The target was a Fur family transcriptional regulator from Geobacteraceae, or possibly one domain of it. Its binding site comprised an exposed strand edge, a largely hydrophobic surface beside that edge, and a more polar patch formed by a neighboring strand, loop and helix.

Target sequence: MNEKIQFKESKLQALEAGCRKNGFAMTVQRRVIMEALAERTDHPTADQLYDTVKGRLRGISRTTVYRVLETLVGIGVAQKISNPEAKARFDADTERHHHAVCSRCQRVSDIHDPQLNSLPIPAGEIGGFTITDYSINFSGLCADCR

Starting minibinder, 85 residues: DRRRERLVRRFVLDTRDGDRITAYVLRDPSGPTLKLFLHVGAGIRLEITMRPPPGADPEAGRFTAPDVDELEALIEAVRAVLRHR

Here is the predicted structure of the unmutated complex.
Amino acid sequence: MNEKIQFKESKLQALEAGCRKNGFAMTVQRRVIMEALAERTDHPTADQLYDTVKGRLRGISRTTVYRVLETLVGIGVAQKISNPEAKARFDADTERHHHAVCSRCQRVSDIHDPQLNSLPIPAGEIGGFTITDYSINFSGLCADCR
Amino acid sequence: DRRRERLVRRFVLDTRDGDRITAYVLRDPSGPTLKLFLHVGAGIRLEITMRPPPGADPEAGRFTAPDVDELEALIEAVRAVLRHR
């Protein structure tokens, strides 16, 4: 319980610092969206997060929520969980961790496994692009879809 | 739905062991990063996050296919760790 409050506070501090470093204003929209994302553990899509925040931010559009999420990812305070076969999901936890994805309902669960965090991924380049991070995604059926 | 991420490249590569690898590179519209997805086992996908070289335009399709030997070595190293789980 105290850990969730500390996590949310740390993410708001990171947002403020990231905004300052990148010349962005610490707007109400950015703060409220960051808070809402940090409160979630179910890795929401942008549309799901919009449904959460539209009652907190009068008149906000889906496009605005998506643009703020893109800013949060771009400054490194949030992470996008990409899936070529589904809508992207978002996560306030930017520490390296891995995911289990339900192949039927697309629910995403966290996997925190130190052995997976030390895979022998080269620190070099692939196709001229610099490798900055990795994660492992396991697919299967969740308990509800079994 | 899928409009927020764009497929930049799909590679189909054959390893020396005769395996076929399908890899995806997706553009992340939130910034100048790309994601490479590699299947390393049944139901197991490695996602690698990459940053383009300075001044590169990922939309121009200048991302080249990775070296098959490098990908094969990476996949086998990851498989070795997963086998001990």
């Amino acid at each position: 319980m105290n850990e969730k409050i500390q996590f949310k506070e740390s993410k708001l501090q990171a947002l403020e610092a990231g905004c300052r470093k990148n010349g962005f204003a610490m707007t109400v929209q950015r703060r409220v969206i960051m808070e809402a994302l940090a409160e979630r553990t179910d890795h929401p899509t942008a549309d799901q997060l919009y449904d959460t925040v539209k009652g907190r931010l009068r008149g906000i559009s889906r496009t605005t929520v998506y643009r703020v999420l893109e800013t949060l990812v771009g400054i490194g305070v949030a992470q996008k969980i990409s899936n070529p076969e589904a809508k992207a999901r978002f996560d306030a936890d930017t520490e390296r961790h891995h995911h289990a994805v339900c192949s039927r309902c697309q629910r995403v669960s966290d996997i925190h496994d130190p052995q997976l965090n030390s895979l022998p991924i080269p620190a070099g380049e692939i196709g001229g692009f610099t490798i900055t991070d990795y994660s492992i995604n396991f697919s299967g059926l969740c308990a509800d879809c079994r | 739905d899928r409009r927020r991420e764009r497929l930049v490249r799909r590679f189909v590569l054959d390893t020396r062991d005769g395996d076929r690898i399908t890899a995806y590179v997706l553009r992340d519209p939130s910034g100048p990063t790309l994601k490479l997805f590699l299947h390393v086992g049944a139901g197991i996908r490695l996602e690698i996050t990459m940053r383009p070289p300075p001044g590169a335009d990922p939309e121009a399709g200048r991302f080249t296919a990775p070296d098959v030997d490098e990908l094969e070595a990476l996949i086998e190293a990851v498989r070795a760790v997963l086998r001990h789980r």

Every gain, loss or lack of change described here, like every structure, was computed rather than measured.

## Round 1: R4K, K35I, R45Q

Should the binder carry R4K, K35I and R45Q, the prediction ran, its affinity would fall. The starting design remained the incumbent. Binder positions 4 and 35 still touched target Y66 and S82, respectively, but lost their hydrogen bonds to them; isoleucine has no side-chain donor. Q45 kept the backbone bond to target N137, so the cost may have lain with the other mutations.

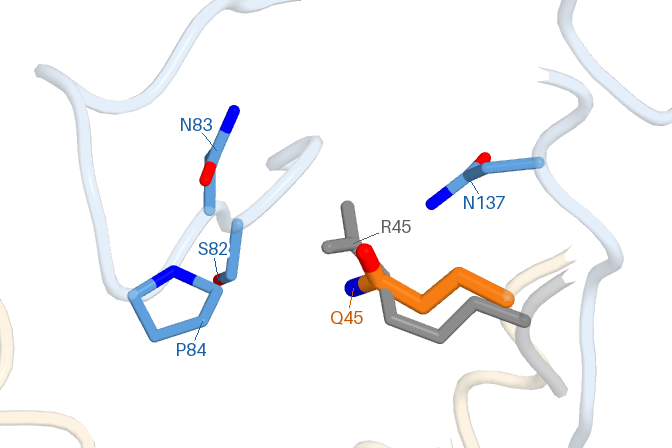
R45Q near target S82, P84 and N137, with the old side chain gray, the new one orange and target residues blue. Throughout, dashed lines are the polar contacts of just the one model drawn; the text goes by what most predictions agree on, which may be fewer bonds.

## Round 2: R45S, E70A

For this binder, R45S with E70A was predicted to help binding, and both entered the incumbent. S45 preserved the backbone bond to target N137. In the binder's helix, A70 settled against target P122, where glutamate had made no steady contact, and nearby D67 gained contacts with target I126 and G127. A small nonpolar residue plausibly suited the proline ring better than a charge did.

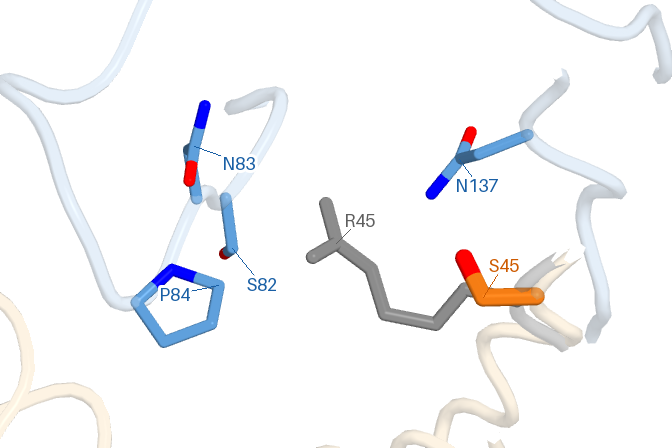
R45S near target S82, N83, P84 and N137.

## Round 3: R2L, M50E

R2L and M50E rendered the binder far less potent in predicted binding and were discarded. No reliable bound arrangement emerged. Binder M50 had rested on target F129 and I131, where burying a charge would be costly, although a contribution from R2L could not be excluded.

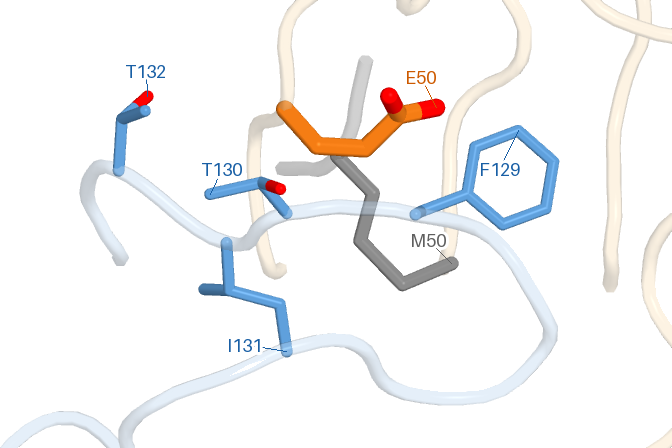
M50E beside target F129, T130, I131 and T132.

## Round 4: S45I, G61D

The S45I, G61D variant was expected to bind about as strongly as the incumbent, which stayed. Like arginine, glutamine and serine before it, I45 bonded to target N137 through its backbone, suggesting that the side chain mattered little. G61D removed only glancing contacts with target G127 and F129.

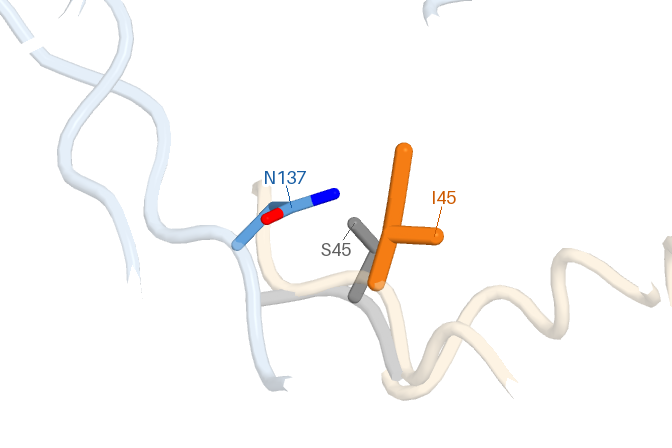
S45I beside target N137.

## Round 5: D1M, L26Q

With D1M and L26Q, affinity was predicted to fall, and neither was kept. Binder L26 had lain against target P84, whereas the polar glutamine only grazed K80 and S82. Binder E5 also lost its hold on S82. Since position 1 had scarcely touched the target, the lost nonpolar contact seemed the likelier cause.

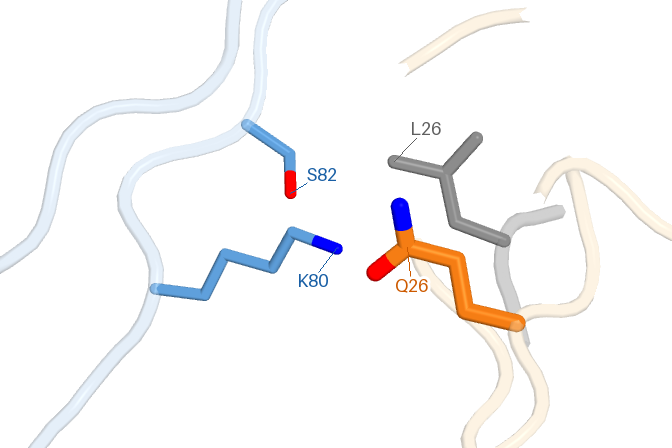
L26Q near target K80 and S82, with the old binder overlaid on the new pose.

## Round 6: F37A, L74E

F37A with L74E hindered modelled binding, so the incumbent stood. Removing the binder's F37 ring abolished its packing against target S82 and P84. E74 touched target I121 and P122 more than leucine had, but brought a charge to a nonpolar surface. Either change could have been responsible.

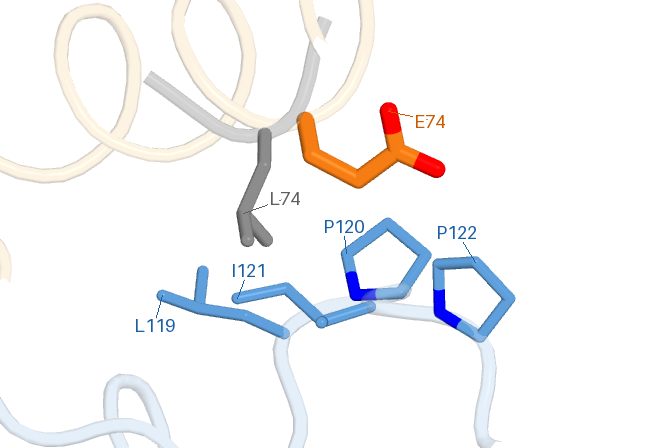
L74E beside target L119, P120, I121 and P122.

## Round 7: R3W, L71V

R3W and L71V rendered the design a weaker predicted binder and were dropped. Binder position 3 exchanged target Y66 for P84, while binder E5 lost its hydrogen bond to S82. The shorter V71 hardly reached target I126. The new aromatic contact apparently did not repay these losses.

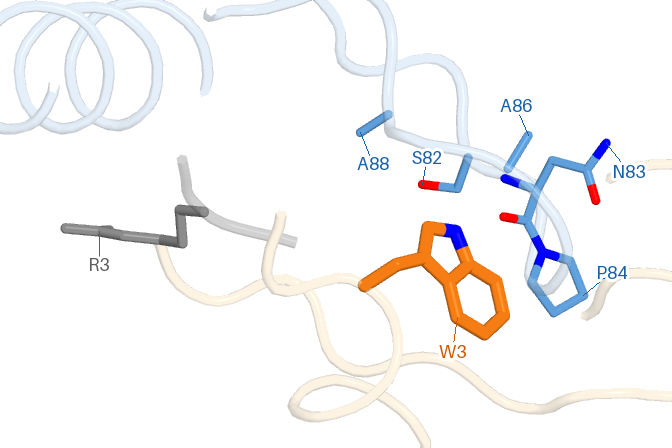
R3W near target S82, P84 and A86, with the old binder overlaid on the new pose.

## Round 8: L34V, M50Q

The L34V, M50Q variant was predicted to bind far less strongly and was rejected. V34 no longer reached target F129, and Q50 retained F129 but lost I131. Both mutations thinned the cover over one hydrophobic patch, which probably explained the large decline.

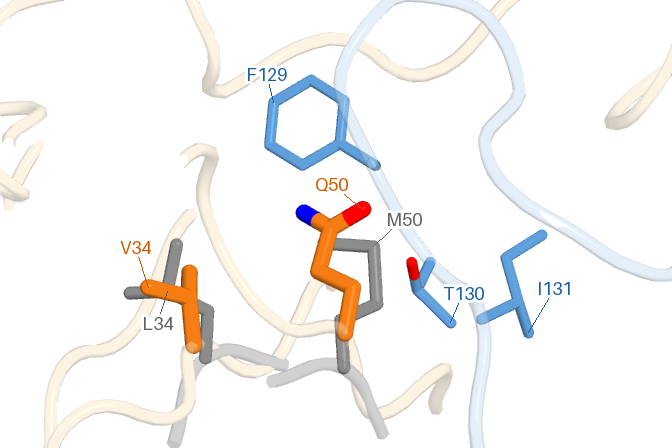
M50Q and L34V beside target F129, T130 and I131.

## Round 9: R4Q, P53A

Should the binder carry R4Q and P53A, its computed affinity would rise, and this pair joined the incumbent. Binder P53 had merely leaned on target G128. A53 formed a backbone hydrogen bond with it and also touched E125. Alanine has the amide hydrogen that proline lacks, which may have let the strand pairing extend. Q4 gave up a contact with target A86, and its share in the result was unresolved.

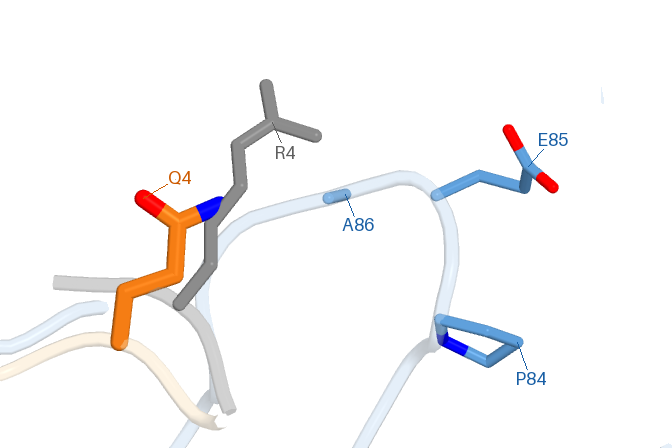
R4Q near target P84, E85 and A86.

## Round 10: R3F, R85K

For this binder, R3F with R85K was predicted to hinder binding, and neither was retained. K85 preserved the salt bridge to target D113 and the hydrogen bond to Q115. F3, like tryptophan earlier, moved from target Y66 to P84 as binder E5 lost contacts, here with K80 and S82. An aromatic residue at position 3 seemed to displace the binder's loop.

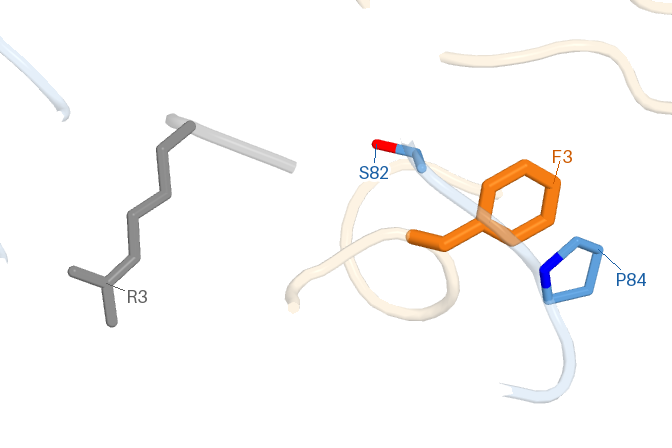
R3F near target S82 and P84, with the old binder overlaid on the new pose.

## Round 11: E5D, G31Q, H84S

E5D, G31Q and H84S rendered the binder more potent in predicted binding, giving a new incumbent. The shorter D5 kept the hydrogen bond to target S82 and formed a salt bridge with K80. Where glycine had made no steady contact, Q31 hydrogen-bonded to the backbone of target E70 and G74 and rested on V73. S84 only brushed target Q115, so the first two mutations offered the likelier explanation.

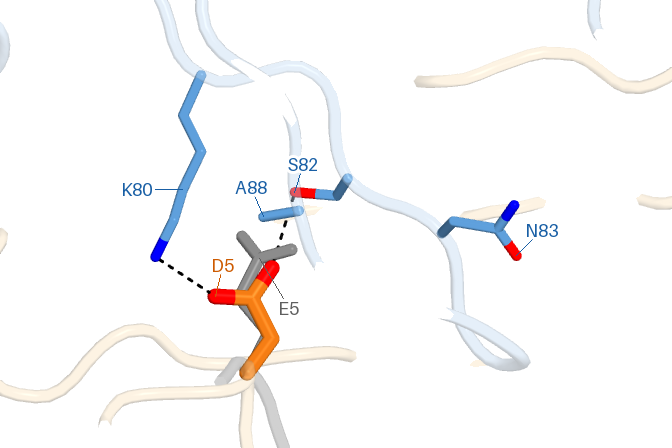
E5D near target K80, S82, N83 and A88.

## Round 12: D1W, A77Y

The D1W, A77Y variant was expected to bind less strongly and was set aside. W1 gained contacts with target T63 and Y66, and Y77 reached L119 as well as P120. However, binder L74 and V81 lost target L119 and L116, respectively. The bulky tyrosine may have disturbed the seating of the helix.

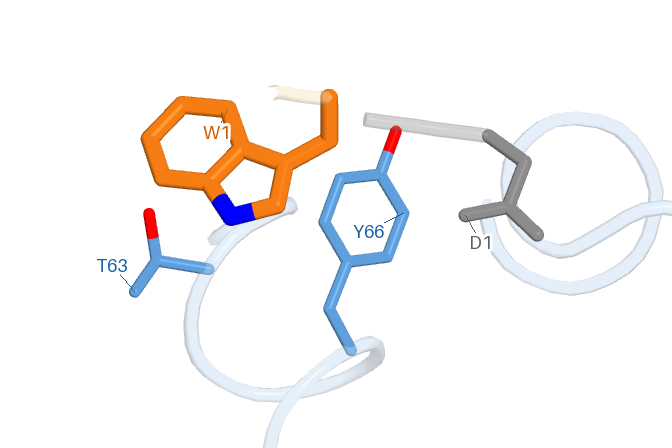
D1W beside target T63 and Y66, with the old binder overlaid on the new pose.

## Round 13: D5G, T49Y, V78I

With D5G, T49Y and V78I, affinity was predicted to fall steeply, and the incumbent stayed. Y49 and I78 kept their predecessors' contacts, but G5 lost both the salt bridge to target K80 and the hydrogen bond to S82. Binder L26 and Q31 also lost contacts, suggesting a wider loosening around the polar patch.

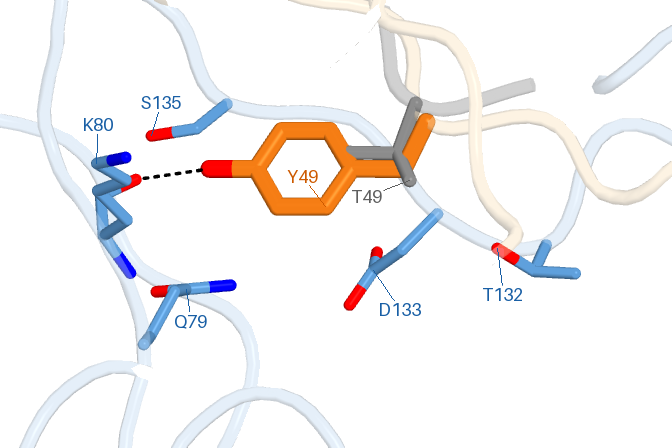
T49Y near target K80, T132, D133 and S135.

## Round 14: D1E, M50W

D1E with M50W hindered computed binding, and the pair was discarded. Neither acid at binder position 1 made steady contact. W50 touched target F129 and I131, whereas the incumbent's methionine touched only F129, so the contacts did not explain the decline. The rigid ring may have fitted less comfortably.

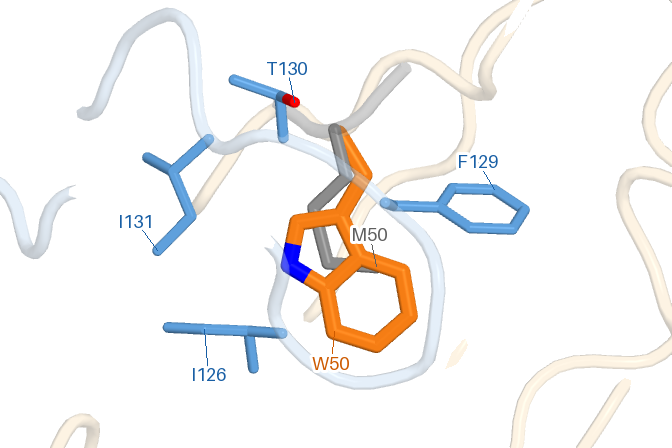
M50W beside target I126, F129, T130 and I131.

## Round 15: T15L, I48V, G61L, R85Q

T15L, I48V, G61L and R85Q rendered the design a stronger predicted binder, and all were carried forward. L61 lay against target G127 and F129, which glycine had only grazed and aspartate had failed to engage. Q85 replaced the salt bridge to target D113 with hydrogen bonds to D113 and Q115. V48 still met target I131, and L15 stayed off the interface. Added cover for F129 was a plausible benefit, though no mutation was tested alone.

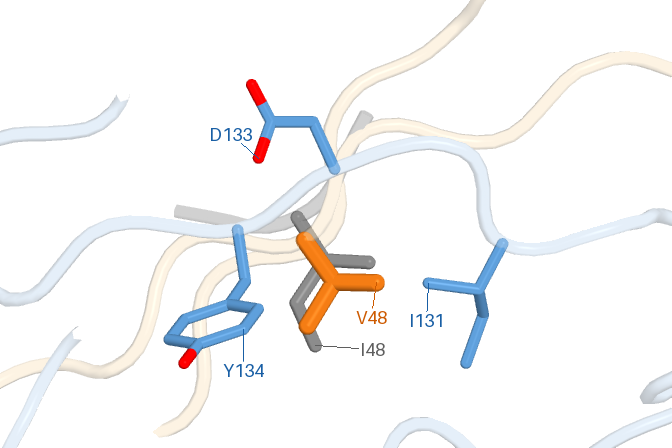
I48V beside target I131, D133 and Y134.

## Round 16: L26S, L46A, R51K

The L26S, L46A, R51K variant was predicted to bind far less strongly and was rejected. S26 lost target S82, N83 and P84, while A46 left Y134 and I136 for F138. The strand pairing slipped by two residues, with binder K51 bonding to target T132 and D133 instead of T130. The two leucines may have helped to hold the original alignment.

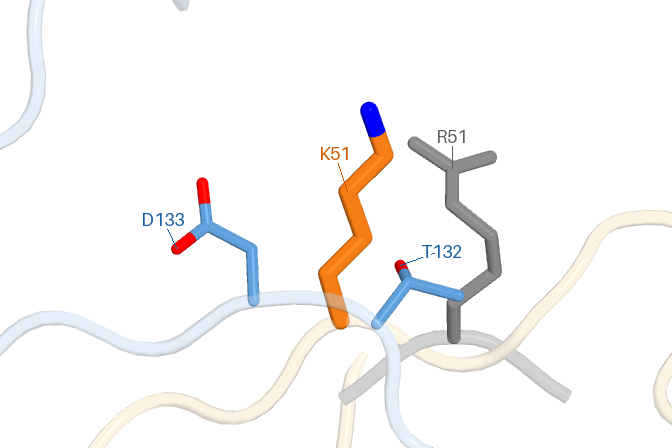
R51K beside target T132 and D133, with the old binder overlaid on the new pose.

## Round 17: R2A, R51Q, R62K

Should the binder carry R2A, R51Q and R62K, its computed affinity would hold about steady, so the incumbent was retained. A2 lost most of the contact with target Y66, Q51 kept the backbone bond to T130, and K62 still skimmed G127. None of these binder arginines appeared essential.

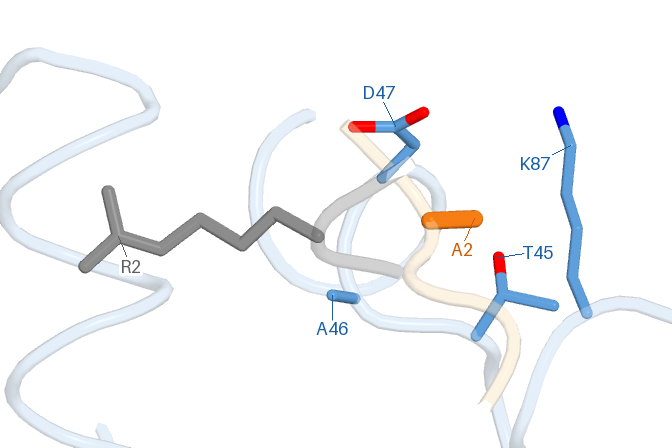
R2A near target T45, A46, D47 and K87, with the old binder overlaid on the new pose.

## Round 18: D5K, P52S, R62Q

For this binder, D5K, P52S and R62Q were predicted to hinder binding severely, and none was kept. K5 lost the aspartate's bonds to target K80 and S82, and its positive charge would tend to repel K80. S52 still met target F129, and Q62 remained peripheral. As with glycine at position 5, loss of the acid was the likeliest cause.

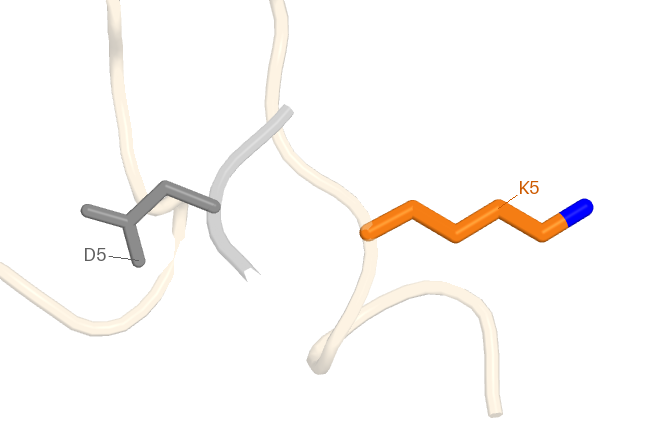
D5K, with the old binder overlaid on the new pose.

## The final design and the target's preferences

The best design was the incumbent from round 15, predicted to bind far better than the start. It carried R4Q, E5D, T15L, G31Q, R45S, I48V, P53A, G61L, E70A, H84S and R85Q.

Final sequence: DRRQDRLVRRFVLDLRDGDRITAYVLRDPSQPTLKLFLHVGAGISLEVTMRPAPGADPEALRFTAPDVDALEALIEAVRAVLRSQ

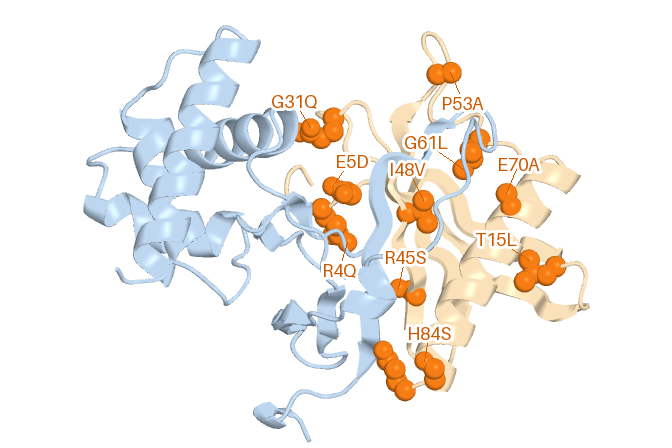
The final complex, with the target pale blue, the binder pale orange and side chains that differ from the start as orange spheres.

The predictions favored a binder whose residues 43 to 53 paired, backbone to backbone, with the target from S139 back to G128. Because mutations came in groups, individual preferences remained inferences. Binder positions 45 and 51 tolerated different side chains, and alanine at 53 allowed a bond that proline had not made.

Beside this pairing, the predictions favored nonpolar side chains of fitting size. Binder L34, M50 and L61 covered target F129, V48 met I131, and L46 met Y134 and I136. In the binder's helix, alanines at 70 and 77 and leucines at 71 and 74 lined the target loop from L119 to I126. At the polar patch, the favored binder offered aspartate at 5 to target K80 and S82, glutamine at 31 to the target helix, and L26 and F37 to the loop beginning at S82.

The changes to avoid, by these predictions, were polar or oversized residues at binder position 50, loss of the acid at 5, aromatics at 3 or 77, and smaller or more polar replacements for L26, L34, F37 and L46.